# Fitting a nanobody to a VapC45 PIN-like domain

A binder that covers a mixed surface must bury its nonpolar groups without leaving nearby charges stranded from water and from partners. The site on this bacterial VapC45 PIN-like domain-containing protein posed that problem, with aromatic rings and valines lying among arginine, lysine and glutamate side chains.

Target sequence: MRFYFDENFPPSLPKGLYVFQNGRKSEDIEVFSTVEVFGRGAKDENIIPQIAQQHGTLITQDFNIHRTSKLNSLCQNNKIGIFFFRPPKGNNYQYWDLIRWAINQWKNITDISKNEAKNRPFSYIIKPKSQKPEKL

Starting nanobody: EVQLVESGGGLVQAGESLRLSCAASGSLSSYAAVGWYRQPPGKQREGVAAIFRSGDTVYAESVKGRFAISKANAKNTVYLQMNSLRPEDTAVYYCKVFTGRDSYWGQGTQVTVSS

Folding the sequences together gives this model.
Amino acid sequence: MRFYFDENFPPSLPKGLYVFQNGRKSEDIEVFSTVEVFGRGAKDENIIPQIAQQHGTLITQDFNIHRTSKLNSLCQNNKIGIFFFRPPKGNNYQYWDLIRWAINQWKNITDISKNEAKNRPFSYIIKPKSQKPEKL
Amino acid sequence: EVQLVESGGGLVQAGESLRLSCAASGSLSSYAAVGWYRQPPGKQREGVAAIFRSGDTVYAESVKGRFAISKANAKNTVYLQMNSLRPEDTAVYYCKVFTGRDSYWGQGTQVTVSS
């Protein structure tokens, strides 16, 4: 399984998770950033089909992908898997808070992605105080 | 530390083909991903193609169907086959490896496509 973090996450987060998953090679999980693979400034309409073609999963903070009719239709038609991290209202979400939050949810993300492999497309939302991702 | 050497650039006419090579100093099979990036004149560097350890590939939309990335692990070399070249493909082409932790870049090779 291949997971992509968008540019709104610290670049160290997908790199760290890649290293941690190397300690669990039997799980067959690879983690990248969209910037590392597709380059900076690549558009969502170009990235989404390529991630979906690889049966990959997008991890993003950009909820406009869900709310925008054109982008949501692109996700549905390409049968992508997506997790939306929705930070709290306000501006106190810092580097370590975001890393801690993503790491705390990581097993849920990977378990859901495995269980939903034949139920694509799928979309989940992760709120700051939720114990697990919620299906949209 | 990974050293990368690109070769195979040059001047060609539109519609022609060119093959770029990238020789790596380390074991190619150990890298998480290897890719080709290009910088057109006066523009930012952009992604062209990448190949994962698994052999899976991704392509920028502008080159899909015309370019093919491949690797030869025994030669520690990554290739970019560029067919049906267009003037807008004119750029400096860079090889990049991602080890899973760090990225390393080659020096680049110039590709110029005349009309």

All structures and binding effects described here were computed, not measured. Residues are numbered sequentially along each chain, not by an antibody scheme. The nanobody met the target with its three binding loops, CDR1 to CDR3, and part of its framework. Each mutant carried one swap and was compared with the current lead, initially the starting nanobody.

## 1. Phe52 to Tyr

In CDR2, Phe52 rested against the target's Arg2, Phe32 and Val37. Swapping it for tyrosine was predicted to impair binding, and the mutant was set aside. The ring kept those neighbours, reached target Gln54 and hydrogen-bonded to target Tyr4, while the backbone of binder Tyr59 switched partners from Gln50 to Gln53. Accommodating the hydroxyl may have cost more than its hydrogen bond returned.

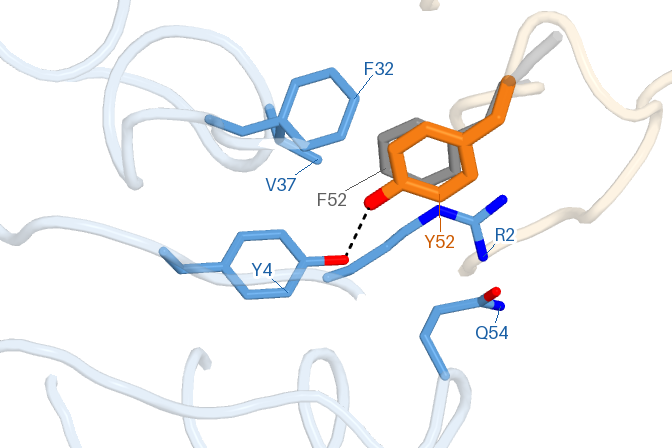
Phe52 to Tyr, with the old side chain gray, the new one orange, and target Arg2, Tyr4, Phe32, Val37 and Gln54 blue. These views use one predicted model apiece and draw its polar contacts as dashes; the text goes by what most predictions agree on, which may be fewer bonds.

## 2. Val58 to Tyr

Val58, also in CDR2, lay against target Phe38. Tyrosine here was predicted to impair binding severely, so valine stayed. The mutant could not be placed reliably on the target, perhaps because the ring needed more room than the site offered.

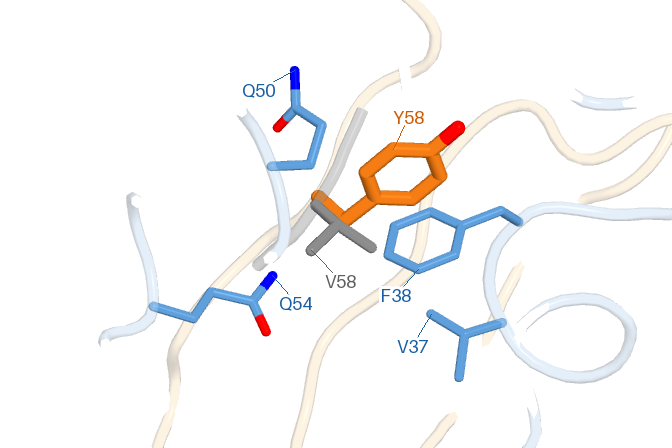
Val58 to Tyr, beside target Val37, Phe38, Gln50 and Gln54.

## 3. Asp56 to Val

Asp56 of CDR2 formed a salt bridge with target Arg2 and touched target Gln54. The valine swap was predicted to impair binding greatly and was dropped. No dependable binding geometry emerged. Removing the carboxylate probably deprived the arginine of an important countercharge.

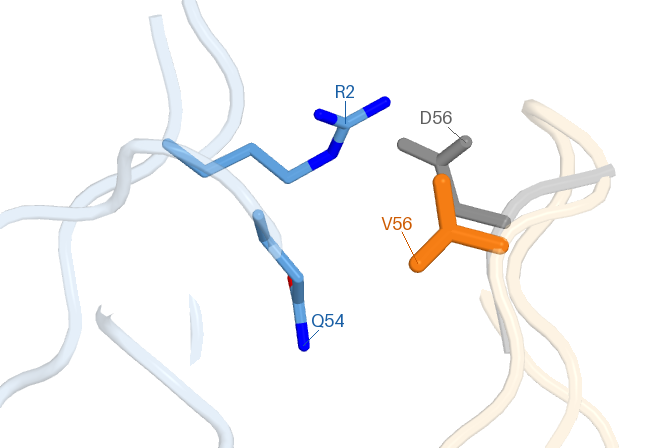
Asp56 to Val, with target Arg2 and Gln54.

## 4. Lys96 to Tyr

Lys96 in CDR3 held target Glu36 through a salt bridge and a hydrogen bond to its backbone. Tyrosine was predicted to impair binding sharply, leaving the current lead unchanged. The modelled arrangement was too uncertain to read, but a rigid, neutral ring was plausibly a poor substitute for a flexible cation beside glutamate.

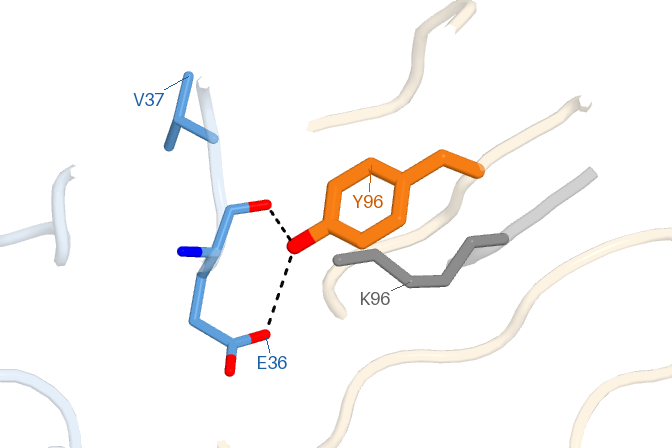
Lys96 to Tyr, near target Glu36 and Val37.

## 5. Phe52 to Asn

This swap put a small amide in place of the CDR2 ring that touched target Arg2, Phe32 and Val37. It was predicted to impair binding severely and was discarded. The complex had no trustworthy pose. Taken with the tyrosine mutant, this suggested that the position preferred a large, wholly nonpolar side chain.

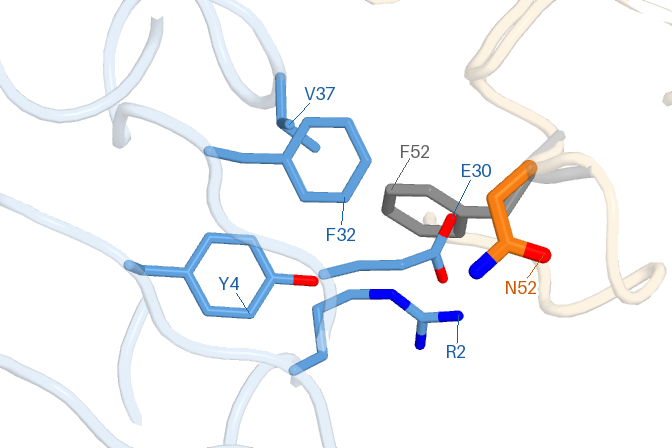
Phe52 to Asn, overlaid on the earlier design's pose, with target Arg2, Tyr4, Glu30, Phe32 and Val37.

## 6. Ala50 to Val

Ala50 in CDR2 only grazed target Val37. Valine was predicted to improve binding, and this mutant became the current lead. The larger side chain now packed against Val37, probably filling a small gap and shielding nonpolar surface from water.

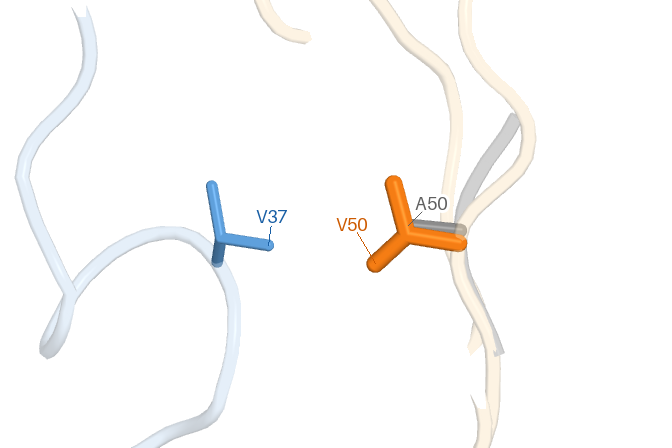
Ala50 to Val, beside target Val37.

## 7. Lys96 to Tyr, with Val50 present

In the current lead, binder Lys96 made only marginal contact with target Glu36. Swapping it for tyrosine was again predicted to impair binding greatly, and lysine was retained. Tyrosine also scarcely reached Glu36. Elsewhere, binder Asp56 gained packing against target Arg2, but binder Phe52 left target Val37 and binder Arg53 lost a salt bridge to target Glu30. The penalty may therefore have involved a wider shift in fit.

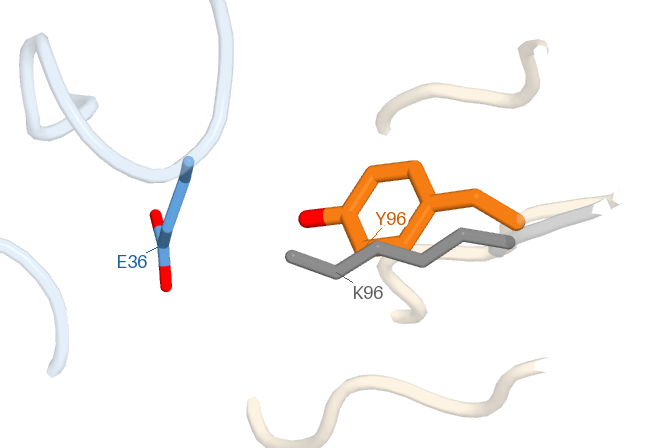
Lys96 to Tyr, with target Glu36.

## 8. Ala33 to Phe

Ala33 in CDR1 just brushed target Phe32. The phenylalanine swap was predicted to improve binding and joined Val50 in the current lead. The new ring lay against target Phe32, Glu36 and Val37, apparently occupying space that a methyl group could not fill. Target Lys15 also gained packing from binder Phe98 and a hydrogen bond from the backbone of binder Arg101. These gains seemingly outweighed the loss of polar links from binder Arg53 to target Glu30 and from binder Tyr59 to target Gln50.

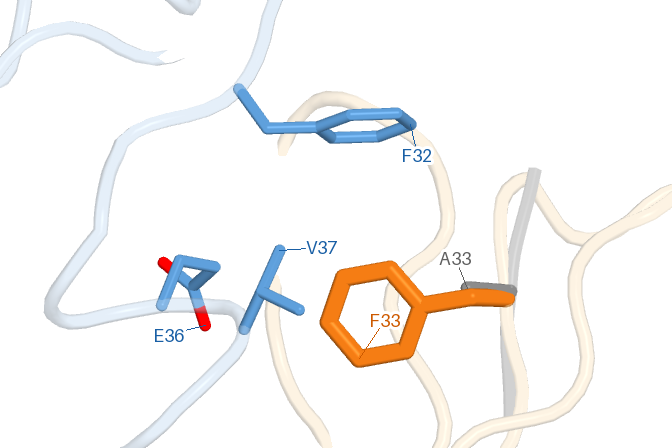
Ala33 to Phe, among target Phe32, Glu36 and Val37.

## 9. Ser54 to Arg

Ser54 of CDR2 hydrogen-bonded to target Arg2. With arginine in its place, predicted binding was about the same, and serine stayed. The new side chain formed salt bridges with target Asp28 and Glu30 but brought its positive charge close to Arg2. Attraction and repulsion may have cancelled.

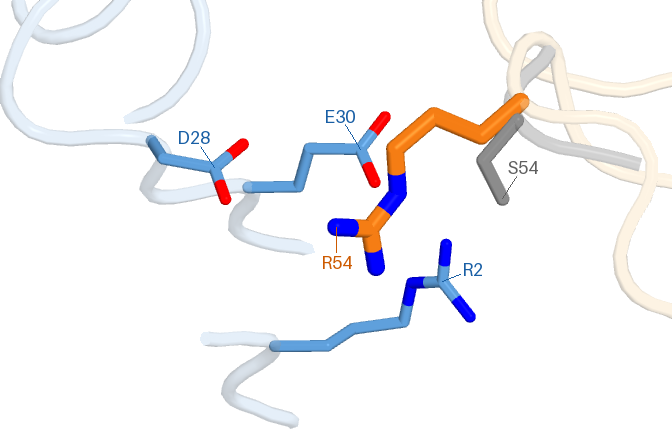
Ser54 to Arg, with target Arg2, Asp28 and Glu30.

## 10. Phe33 to Lys

The binder's Phe33 touched target Phe32, Glu36 and Val37. Lysine there was predicted to impair binding severely, so the ring was kept. No reliable complex was obtained. Although a glutamate lay nearby, the position probably called for nonpolar packing and made a charge costly to bury.

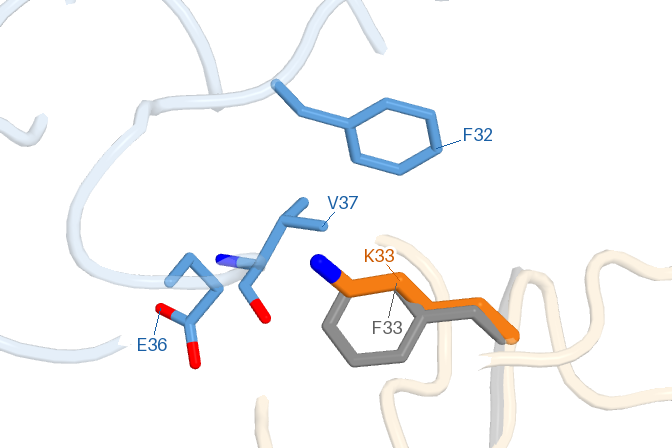
Phe33 to Lys, overlaid on the earlier design's pose, with target Phe32, Glu36 and Val37.

## 11. Arg101 to Pro

Arg101 in CDR3 used its backbone to hydrogen-bond to target Lys15. Proline was predicted to improve binding and was carried forward with Phe33 and Val50. Its ring settled against Lys15 and Val19 on a target helix. Binder Phe98 lost contact with Lys15, but binder Arg53 regained its salt bridge to target Glu30, and the backbone of binder Tyr59 bonded to target Asn46 and Gln50. Proline may have both supplied a compact nonpolar surface and stiffened the loop in a useful shape.

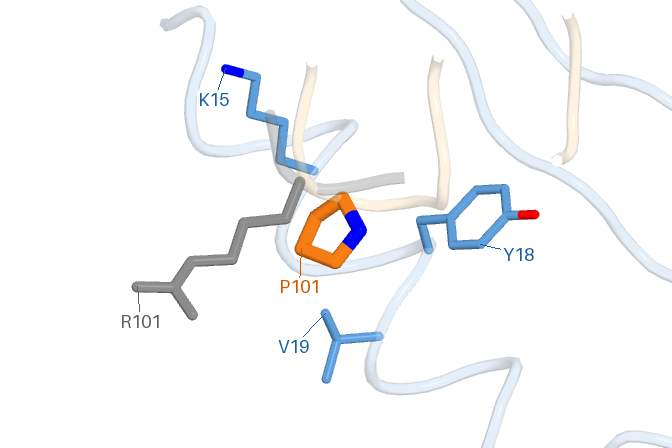
Arg101 to Pro, beside target Lys15, Tyr18 and Val19.

## 12. Ala32 to Val

Ala32 of CDR1 sat against target Tyr18 and Phe32. Valine left predicted binding essentially unchanged and was not adopted. It kept only the Phe32 contact, and binder Lys96 stopped packing against target Glu36. The added bulk apparently found no useful gap to fill.

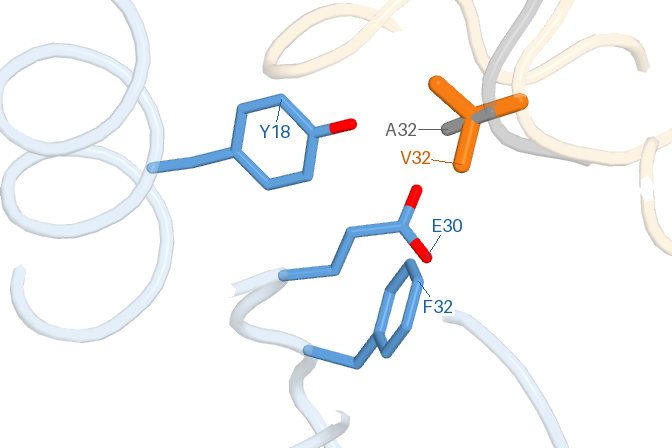
Ala32 to Val, with target Tyr18, Glu30 and Phe32.

## 13. Gly100 to Tyr

Gly100 in CDR3 made glancing contact with target Tyr18 and Asn22. Tyrosine was predicted to impair binding, so glycine remained. The ring packed against target Lys15, Tyr18 and Val19, while binder Pro101 lost its packing on Lys15 and binder Lys96 its packing on target Glu36. The ring may have competed with its neighbour, or the loop may have needed glycine's backbone freedom.

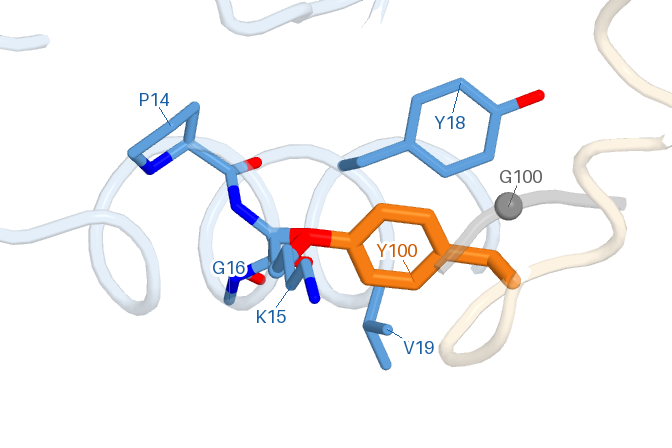
Gly100 to Tyr, near target Pro14, Lys15, Gly16, Tyr18 and Val19.

## 14. Thr99 to Arg

Thr99 in CDR3 hardly reached target Tyr18. The arginine swap made little difference to predicted binding, and the current lead stood. Arginine found no lasting partner on the target, and binder Lys96 lost its packing against target Glu36. The new side chain probably pointed into solvent.

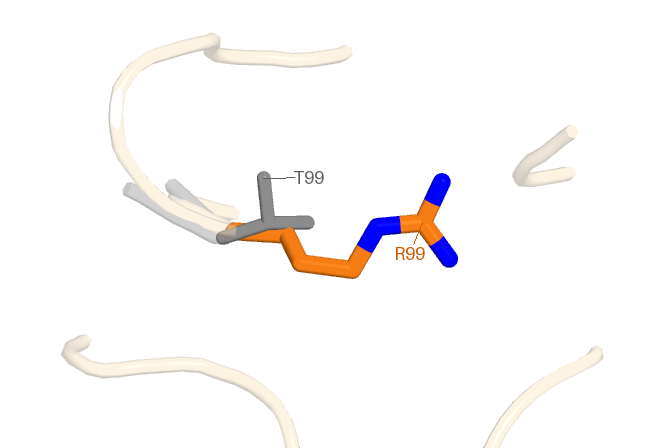
Thr99 to Arg, with no target residue close enough to be drawn.

## 15. Ser103 to Asn

Ser103 of CDR3 hydrogen-bonded to target Glu36. Asparagine was predicted to leave binding much as it was, and was not kept. It preserved the hydrogen bond and added packing against Glu36, while binder Lys96 lost both its packing and its salt bridge there. One way of holding the glutamate seemed to have been traded for another.

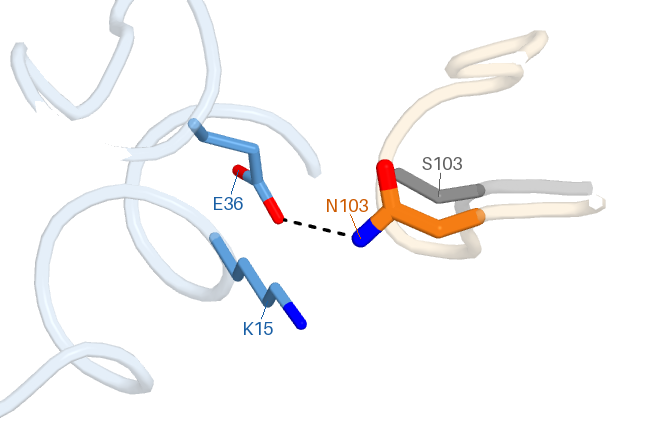
Ser103 to Asn, with target Lys15 and Glu36.

## 16. Phe98 to Tyr

Phe98 in CDR3 lay against target Tyr18, Phe32 and Glu36. Adding a hydroxyl had no clear effect on predicted binding, so phenylalanine stayed. Tyrosine retained the Phe32 and Glu36 contacts but not that with Tyr18, which suggested that the last was dispensable.

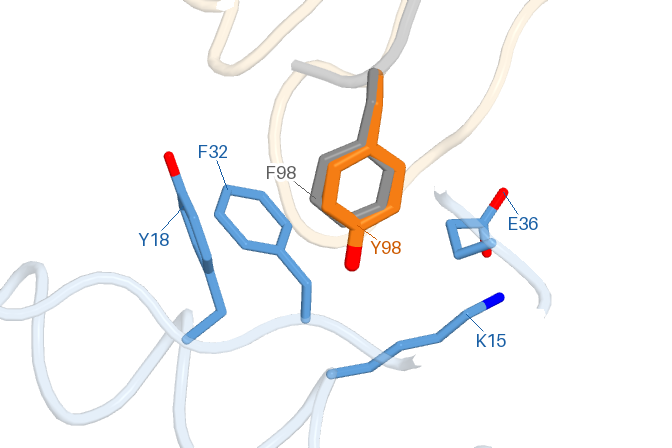
Phe98 to Tyr, among target Lys15, Tyr18, Phe32 and Glu36.

## 17. Phe98 to Leu

This swap exchanged the same ring, which touched target Tyr18, Phe32 and Glu36, for a branched aliphatic group. It was predicted to impair binding and was rejected. Leucine kept the same partners as tyrosine had, so losing Tyr18 could not alone explain the result. Binder Pro101 gained a backbone hydrogen bond to target Lys15, but binder Tyr59 and Lys64 lost their bonds to target Asn46, and binder Lys96 its packing on Glu36. A broad, flat ring may have seated the nanobody better.

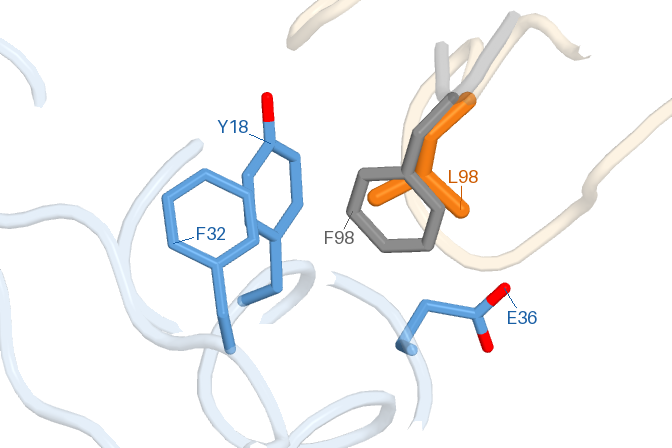
Phe98 to Leu, with target Tyr18, Phe32 and Glu36.

## What the predictions favored

The best design combined Ala33 to Phe, Ala50 to Val and Arg101 to Pro. Together these swaps were predicted to improve binding greatly over the start, and the interface was modelled with confidence.

Final nanobody: EVQLVESGGGLVQAGESLRLSCAASGSLSSYAFVGWYRQPPGKQREGVAVIFRSGDTVYAESVKGRFAISKANAKNTVYLQMNSLRPEDTAVYYCKVFTGPDSYWGQGTQVTVSS

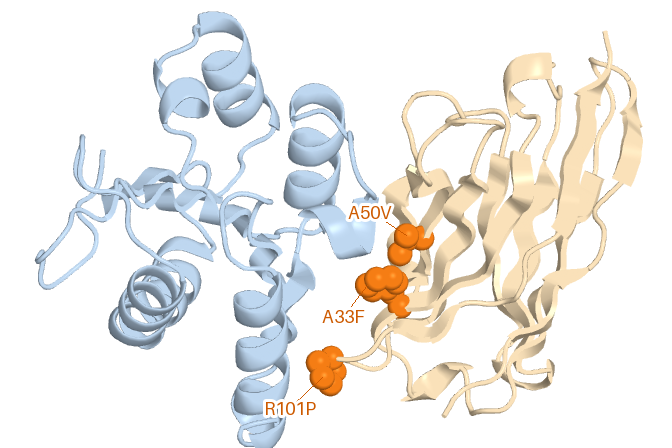
The whole final complex, with the target pale blue, the binder pale orange and the side chains that differ from the start as orange spheres.

The predictions favored a closely fitted nonpolar core over target Phe32 and Val37, built from phenylalanine at binder positions 33 and 52, valine at 50 and an aromatic ring at 98. Compact residues suited the flanks, with binder Val58 against target Phe38, and binder Pro101, preceded by glycine, against target Lys15 and Val19.

Around that core, they favored complementary partners for the target's charges: binder Asp56 and Ser54 for Arg2, binder Lys96 and a hydrogen-bond donor at 103 for Glu36. Binder Arg53 also paired with target Glu30, and binder Tyr37, Tyr59 and Lys64 added hydrogen bonds, though none of these positions was varied.

Larger side chains at binder positions 32, 54, 99 and 103 brought no predicted gain. The swaps to avoid were those that put lysine at 33, added polarity at 52, removed the ring at 98, replaced the charges at 56 or 96, or introduced tyrosine at 58 or 100. In these models, added contact helped when it fitted the available space and left the rest of the interface largely intact.